Review of a minibinder against an SKP1-like protein from Aphanomyces astaci

The starting design is a 63-residue, three-helix minibinder that lies across a largely hydrophobic face of its target, an SKP1-like protein from Aphanomyces astaci.

Target sequence: MTTSNRNLTLTSSEGDAFEVPVHIATMSEVVRQVVEDTADSDDVDIPLAAVKTHVLVKVVEFINYHHEHPMKDIPTPITTSFEDVVDDWDLDFINESYEMIFELILAANYLDISPLLNLACAKISGVIYGRSPDQIREIFDIEAPFTAEEEAFIRQENQWPEMG

Starting design: DEDEEEELLMKVAKLFAEYQGNEEASKAFKRFLKFLKEEGYNFIKILAYVILFFAEYYQQKKQ

The predicted pose of the binder on its target:
């Protein structure tokens, strides 16, 4: 009758397997489509070639929690602050290195988990707000400044001030 | 899988523009993304530069 009472396996790019109840895992639209395409199968194993183990741990944590506690919609635009518009659980969850946040963006897109993509992008948008470009370079470990050609292009398109 | 990466970068740029309330930044980003892809940067570097682009745009707008 339904797929809600069984587990499936999500396998990371490194071969680590995570058993997740189907009704939780279908928060991913990619997983939901696979489940629909294999409705008669009891042994669903979904290899996630693009998701490393340490990222998949975070993804499973996210979907387990938000299955029971749907994520609060993040307003567009954010007129107060990121910290004011998300719950404490989400704040702690996304309080990660920016490398991890980038990995979560990639994983959320790969698995089509819109709430996770929205949360990660809202976090970065909040970091951008109120910080200078030099601070952003430092936070994100951007090694090189824009080349002269890149700066000229950006200045032409966006009327950026001259760099001092 | 460059088509998939481009689609993600556009999703990210659109979300940044929406959270900051700045539709024009999304349009300017589209032209910037084309430029960055022609330079042959990898996805992570392009994503970092997208973030920097929005930071510069937002700071310029505040002035």
């Amino acid at each position: 009758m339904t797929t809600s009472n069984r587990n499936l396996t999500l396998t990371s790019s490194e071969g680590d397997a995570f058993e997740v109840p189907v009704h939780i895992a279908t928060m991913s639209e990619v997983v939901r489509q696979v489940v629909e395409d294999t409705a008669d199968s009891d042994d669903v194993d979904i290899p996630l070639a693009a998701v490393k183990t340490h990222v998949l741990v975070k993804v499973v944590e996210f979907i387990n929690y938000h299955h029971e506690h749907p994520m609060k919609d993040i307003p567009t635009p954010i007129t107060t602050s990121f910290e004011d518009v998300v719950d404490d659980w989400d704040l702690d969850f996304i309080n990660e290195s920016y490398e991890m946040i980038f990995e979560l963006i990639l994983a959320a897109n790969y698995l089509d988990i819109s709430p996770l993509l929205n949360l990660a992008c809202a976090k970065i948008s909040g970091v951008i707000y109120g910080r200078s470009p030099d601070q952003i370079r430092e936070i994100f470990d951007i090694e090189a400044p824009f080349t002269a050609e890149e700066e000229a292009f950006i200045r032409q398109e966006n009327q950026w001030p001259e760099m001092g | 899988d460059e088509d998939e990466e481009e689609e993600l970068l556009m999703k990210v740029a659109k979300l940044f523009a929406e959270y900051q309330g700045n539709e024009e930044a999304s349009k300017a980003f589209k032209r910037f993304l084309k430029f960055l892809k022609e330079e042959g940067y990898n996805f992570i570097k392009i994503l970092a530069y997208v973030i920097l682009f929005f930071a510069e745009y937002y700071q310029q707008k505040k002035q």

The binder's first helix runs from target Ile105 and Asn109 past Cys121 to the loop around Thr76. Its second helix faces the target stretch from Glu149 to Glu157, and its third covers target Phe102, Ile128, Pro133 and Ile142. All structures and binding outcomes here are computed, not measured. Each mutant is compared with the parent sequence, meaning the best design up to that point, and substitutions always refer to the binder.

Mutant 1 combines Glu18Met, Ala28Pro and Tyr57Trp. Glu18 rests on target Thr76, Ala28 has no lasting contact, and Tyr57 lies against target Asn158. The mutant is predicted to bind more tightly and becomes the parent sequence. Met18 stays on Thr76, Pro28 reaches target Glu157, and Trp57 spans Glu157 and Asn158. The broader indole ring may help, but the three effects cannot be separated.

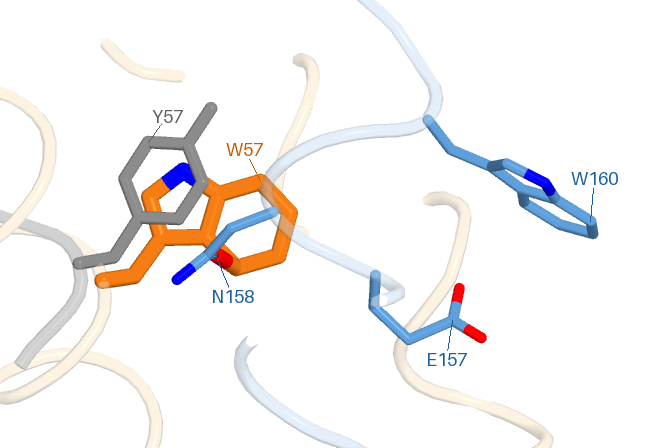
Tyr57Trp beside target Glu157, Asn158 and Trp160, with the old side chain in gray, the new one in orange and target residues in blue. Throughout, dashed lines are the polar contacts of just the one model drawn; the text goes by what most predictions agree on, which may be fewer bonds.

Mutant 2 carries Phe32Asn alone, replacing a ring that sits against target Phe146, Phe153 and Ile154. Predicted affinity is essentially unchanged, and the parent sequence stays. Asn32 forms a hydrogen bond with target Asn158, while binder Leu36 and Tyr41 take up contact with Phe146. These additions may offset the lost aromatic packing.

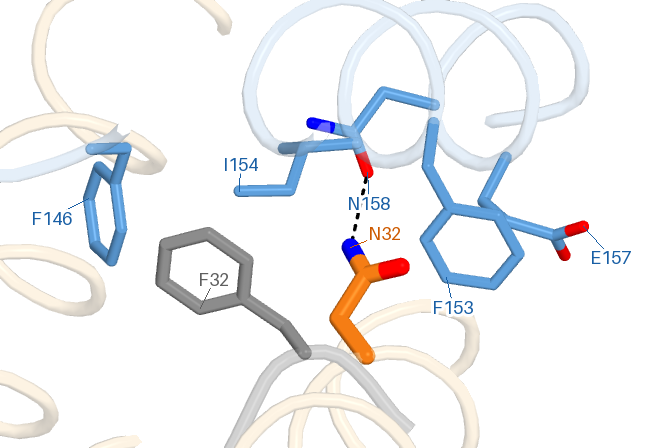
Phe32Asn with target Phe146, Phe153, Ile154 and Asn158.

Mutant 3 brings together Tyr19Leu, Glu39Asn and Glu56Ile. Tyr19 occupies a pocket of target Ile74, Thr76, Ile78, Cys121, Ala122 and Ser125, and hydrogen-bonds to the backbones of Ile78 and Asn118. Glu39 grazes target Glu150, and Glu56 lies on target Pro133 and Phe146, close to Glu151. The set is predicted to impair binding severely and is dropped. No reliable pose emerges, so the new contacts are unknown. Underfilling the pocket with leucine is a plausible cause.

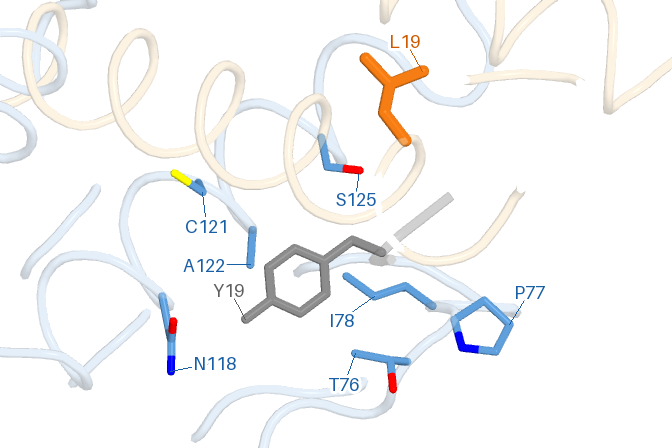
Tyr19Leu, overlaid on the parent's pose, with target Thr76, Ile78, Asn118, Cys121, Ala122 and Ser125.

Mutant 4 pairs Leu36Asn with Trp57Tyr. Leu36 only brushes target Glu150, whereas Trp57 covers target Glu157 and Asn158. Predicted affinity decreases, so neither is kept. Asn36 remains at the margin, and Tyr57 makes only faint contact with Asn158. The smaller ring probably covers less surface, though a polar residue at 36 could also unsettle the binder's helices.

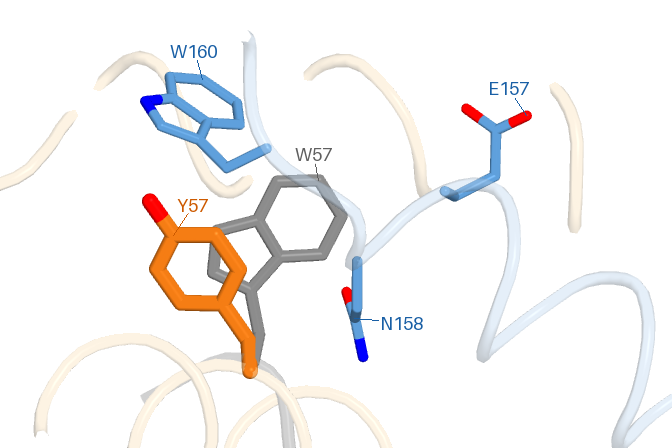
Trp57Tyr with target Glu157, Asn158 and Trp160.

Mutant 5 has the single substitution Phe43Tyr, at a ring resting on target Leu106. It is predicted to bind more weakly and is set aside. Tyr43 still meets Leu106, but binder Leu8 loses target Ile105, and Pro28 loses target Glu157. The added hydroxyl finds no hydrogen-bond partner on the target and may be a poor fit for this nonpolar patch.

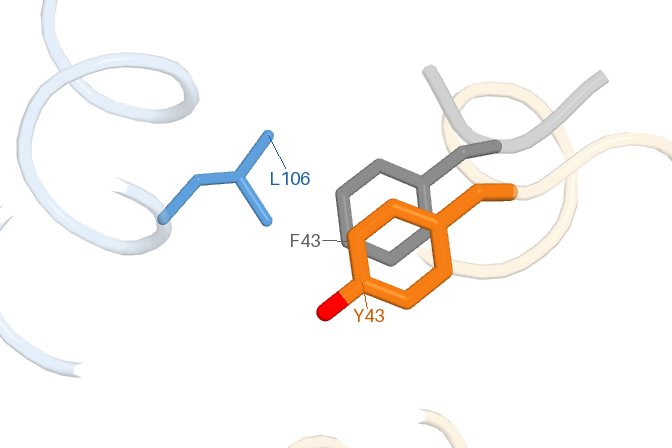
Phe43Tyr with target Leu106.

Mutant 6 combines Leu8Thr and Tyr49Ile. Leu8 lies against target Ile105 and Asn109, and Tyr49 against target Phe146. Predicted affinity decreases sharply, and the parent sequence stands. The complex cannot be modelled with confidence. Both new residues are smaller and beta-branched, so reduced packing or less stable helices could be responsible.

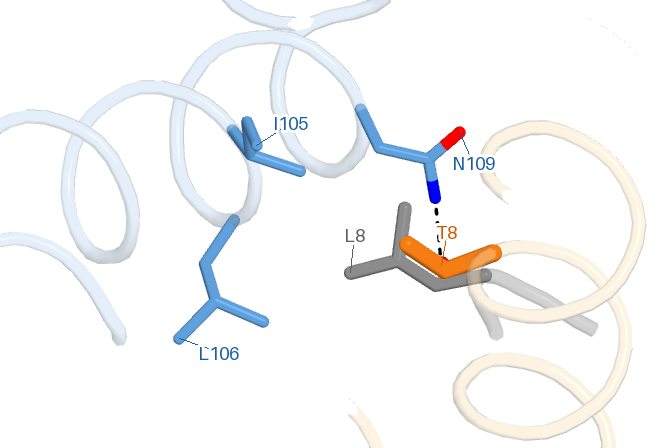
Leu8Thr with target Ile105, Leu106 and Asn109.

Mutant 7 introduces Tyr49Glu and Gln59Lys. Tyr49 contacts target Phe146, while Gln59 rests on target Pro133 and hydrogen-bonds to the backbone of Arg131. The pair is predicted to diminish binding and is not retained. Glu49 still reaches Phe146, but Lys59 loses the hydrogen bond and most of its hold on Pro133, and the pose shifts. The missing bond, or a charge beside a hydrophobic ring, may explain the result.

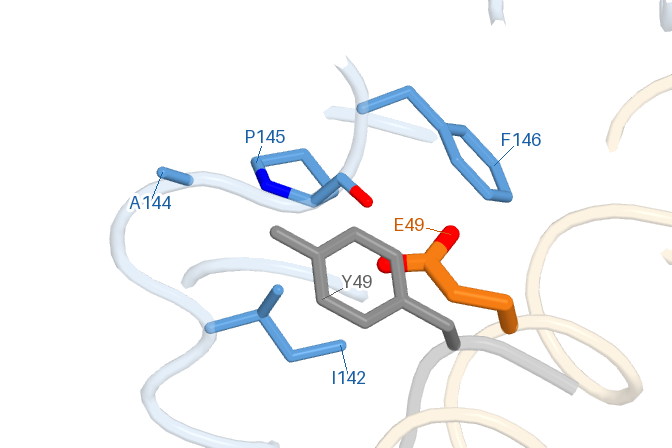
Tyr49Glu with target Ile142, Pro145 and Phe146.

Mutant 8 combines Tyr19Phe and Phe32Tyr. Tyr19 fills the pocket between target Ile78 and Ala122, with a hydrogen bond to the Asn118 backbone, and Phe32 touches target Phe146, Phe153 and Ile154. This mutant is predicted to improve binding, and both substitutions enter the parent sequence. Phe19 keeps the pocket contacts and the backbone bond to Ile78 but gives up the bond to Asn118, while Tyr32 retains only Ile154. The contacts do not explain the gain, although phenylalanine may be easier to bury.

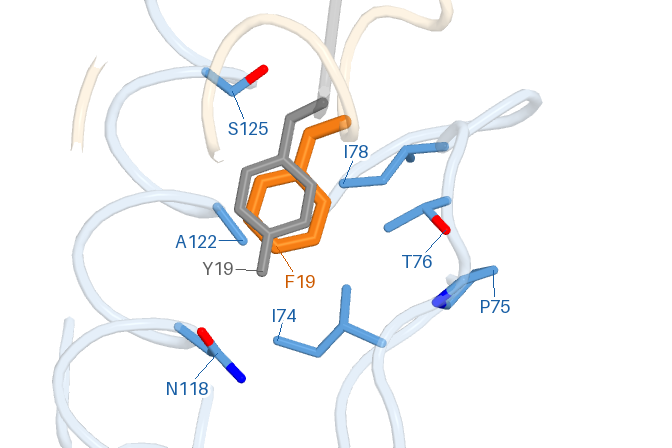
Tyr19Phe with target Ile74, Thr76, Ile78, Asn118, Ala122 and Ser125.

Mutant 9 carries Leu8Ala, Phe19Leu and Tyr58Lys. Leu8 covers target Ile105, Leu106 and Asn109, Phe19 sits in its pocket, and Tyr58 leans on target Tyr129. The mutant is predicted to bind far more weakly and is discarded. Ala8 reaches only Asn109, Leu19 falls short of target Ile74, and Lys58 stays on Tyr129 without a ring of its own. Lost hydrophobic bulk is the likely cause, consistent with mutants 3 and 6, though no position is isolated.

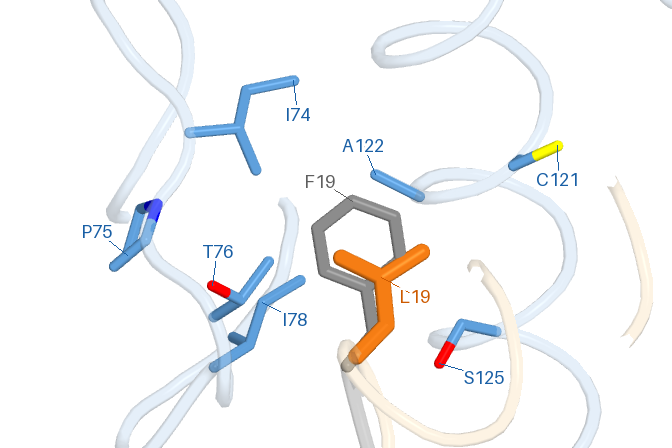
Phe19Leu with target Ile74, Thr76, Ile78, Cys121, Ala122 and Ser125.

Mutant 10 pairs Gln20Tyr with Phe35Ile. Gln20 skims target Pro77, Ser125 and Ile128, and Phe35 lies on target Glu150 and Phe153. Together they are predicted to impair binding, leaving the parent sequence in place. Tyr20 settles against Ile128, while Ile35 keeps only Phe153. The new contact may not make up for the lost one, or tyrosine may itself fit poorly.

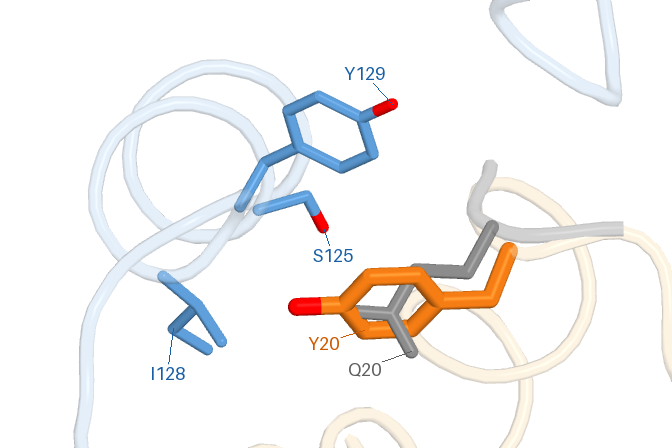
Gln20Tyr with target Ser125, Ile128 and Tyr129.

Mutant 11 changes the same lightly touching glutamine on its own, as Gln20Asp. Predicted affinity decreases steeply, and Gln20 stays. Asp20 makes only glancing contact with target Pro77, Ser125 and Tyr129, so the contacts say little about why. A partly buried carboxylate without a compensating charge could be costly, and aspartate is also a poor helix former.

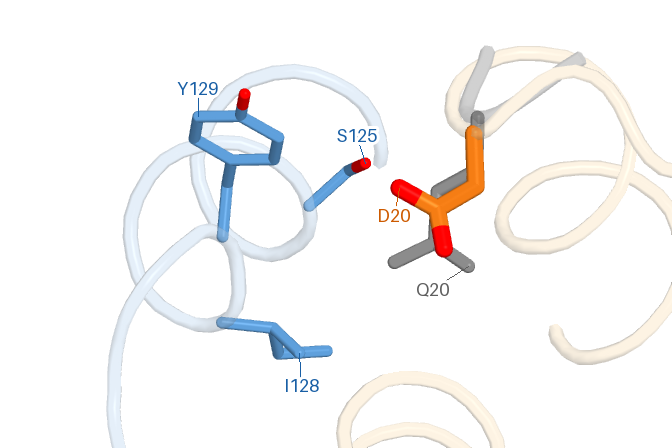
Gln20Asp with target Ser125, Ile128 and Tyr129.

Mutant 12 is Phe29Ala, at a second-helix position with no persistent target contact. The substitution is predicted to boost binding greatly and is carried forward. Ala29 does not engage the target either, and the only new contact is between binder Gln60 and target Pro161. The effect is presumably indirect: removing the ring may let the binder's helices settle into a better arrangement.

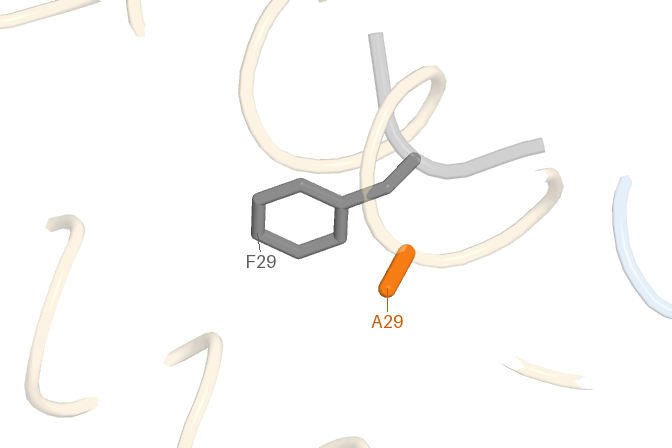
Phe29Ala, with no target residue near enough to be drawn.

Mutant 13 combines Leu33Ile, Tyr49Leu and Glu56Arg. Leu33 makes no regular target contact, Tyr49 lies on target Ile142 and Phe146, and Glu56 on target Pro133 and Trp160. Predicted affinity increases, and all three join the parent sequence. Ile33 stays off the target, and Leu49 just brushes Ile142. Arg56 keeps Pro133 and forms a salt bridge with target Glu151, but also nears the like charge of Arg155. Either the bridge or altered packing within the binder could contribute.

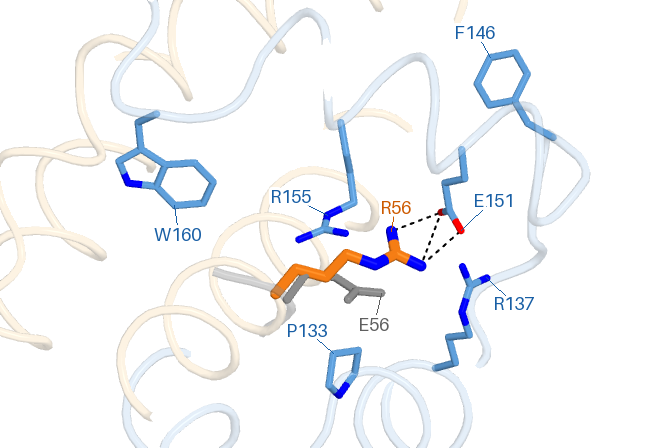
Glu56Arg with target Pro133, Arg137, Glu151, Arg155 and Trp160.

Mutant 14 carries Met18Glu, Gly21Glu and Ala25Ser. Met18 rests on target Thr76, the loop residue Gly21 grazes target Pro77, and Ala25 has no sustained contact. The combination is predicted to diminish binding and is not adopted. Glu18 stays on Thr76, Glu21 meets Pro77 and Ser25 remains off the target, but binder Phe19 loses target Asn118. Added charge or the loss of a flexible glycine may disturb how the first helix seats.

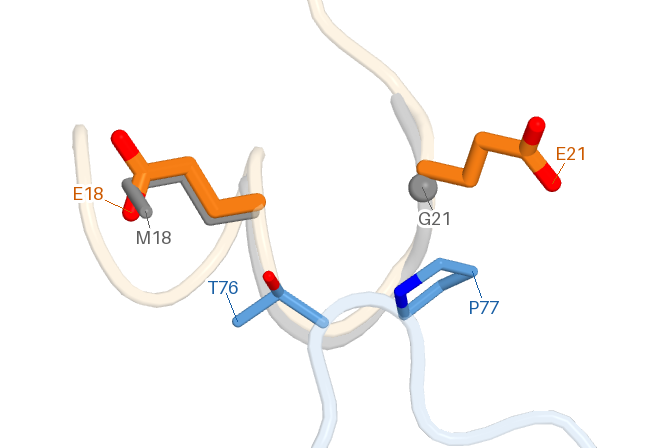
Met18Glu and Gly21Glu with target Thr76 and Pro77.

Mutant 15 introduces Phe19Ile, Arg31His and Ile51Phe. Phe19 fills its pocket, Arg31 forms a salt bridge with target Glu162, and Ile51 nestles among target Phe102, Ile124, Ile128 and Phe140. The mutant is predicted to bind more weakly, so the parent sequence holds. Ile19 loses target Ile74, Thr76 and Asn118, and Phe51 loses Ile128. His31 trades the salt bridge for a hydrogen bond to target Glu157 and contact with Trp160. An underfilled pocket is again a suspect, though any of the three could matter.

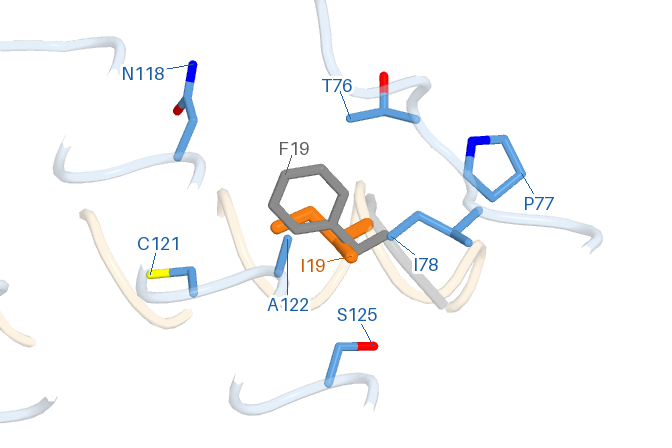
Phe19Ile with target Thr76, Ile78, Asn118, Cys121 and Ala122.

Mutant 16 is the reversion Arg56Glu. Arg56 lies on target Pro133, paired with Glu151 and near Arg155. The mutant is predicted to bind about as tightly as the parent sequence, which is retained. Glu56 keeps Pro133 and forms a salt bridge with target Arg137 instead. Either charge seems to find a partner, suggesting that the gain in mutant 13 comes from Leu33Ile, Tyr49Leu or both.

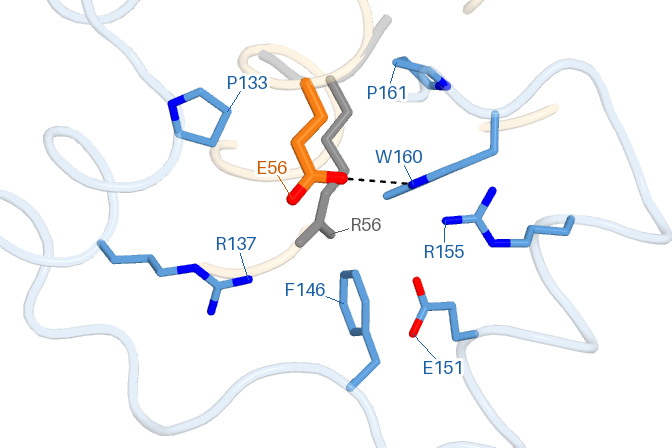
Arg56Glu with target Pro133, Arg137, Glu151 and Arg155.

The best design overall is mutant 13, which carries Glu18Met, Tyr19Phe, Ala28Pro, Phe29Ala, Phe32Tyr, Leu33Ile, Tyr49Leu, Glu56Arg and Tyr57Trp. It is predicted to bind far more tightly than the starting design, with a confidently modelled interface.

Final design: DEDEEEELLMKVAKLFAMFQGNEEASKPAKRYIKFLKEEGYNFIKILALVILFFARWYQQKKQ

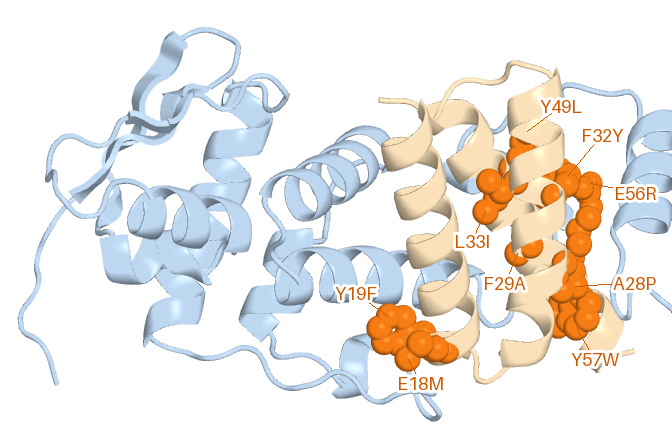
The final complex, with the target in pale blue, the binder in pale orange and side chains that differ from the start as orange spheres.

For this target, the predictions favor a broad hydrophobic interface carried by the binder's first and third helices. Binder Phe19 fills the pocket around target Ile74, Ile78 and Ala122, and Leu8 covers target Ile105 and Leu106. Every mutant with an aliphatic residue at 19 or a smaller one at 8 has lower predicted affinity, though always alongside other substitutions. Binder Val12, Leu15 and Phe16 surround target Cys121, while Ile44, Leu47, Ile51 and Leu52 cover the surface from target Phe102 to Ile142. These contacts persist from start to finish, but are mostly untested.

The clearest preferences, each from a single substitution, are for phenylalanine over tyrosine at binder position 43, glutamine over aspartate at 20, and alanine over phenylalanine at 29, away from the interface. With less certainty, the predictions favor methionine at 18, tryptophan at 57 and glutamine at 59. Position 32 tolerates a polar residue, and 56 accepts either charge. The changes to avoid are shrinking the anchors at 8 and 19, adding a hydroxyl beside target Leu106, and placing aspartate at 20, next to target Ser125.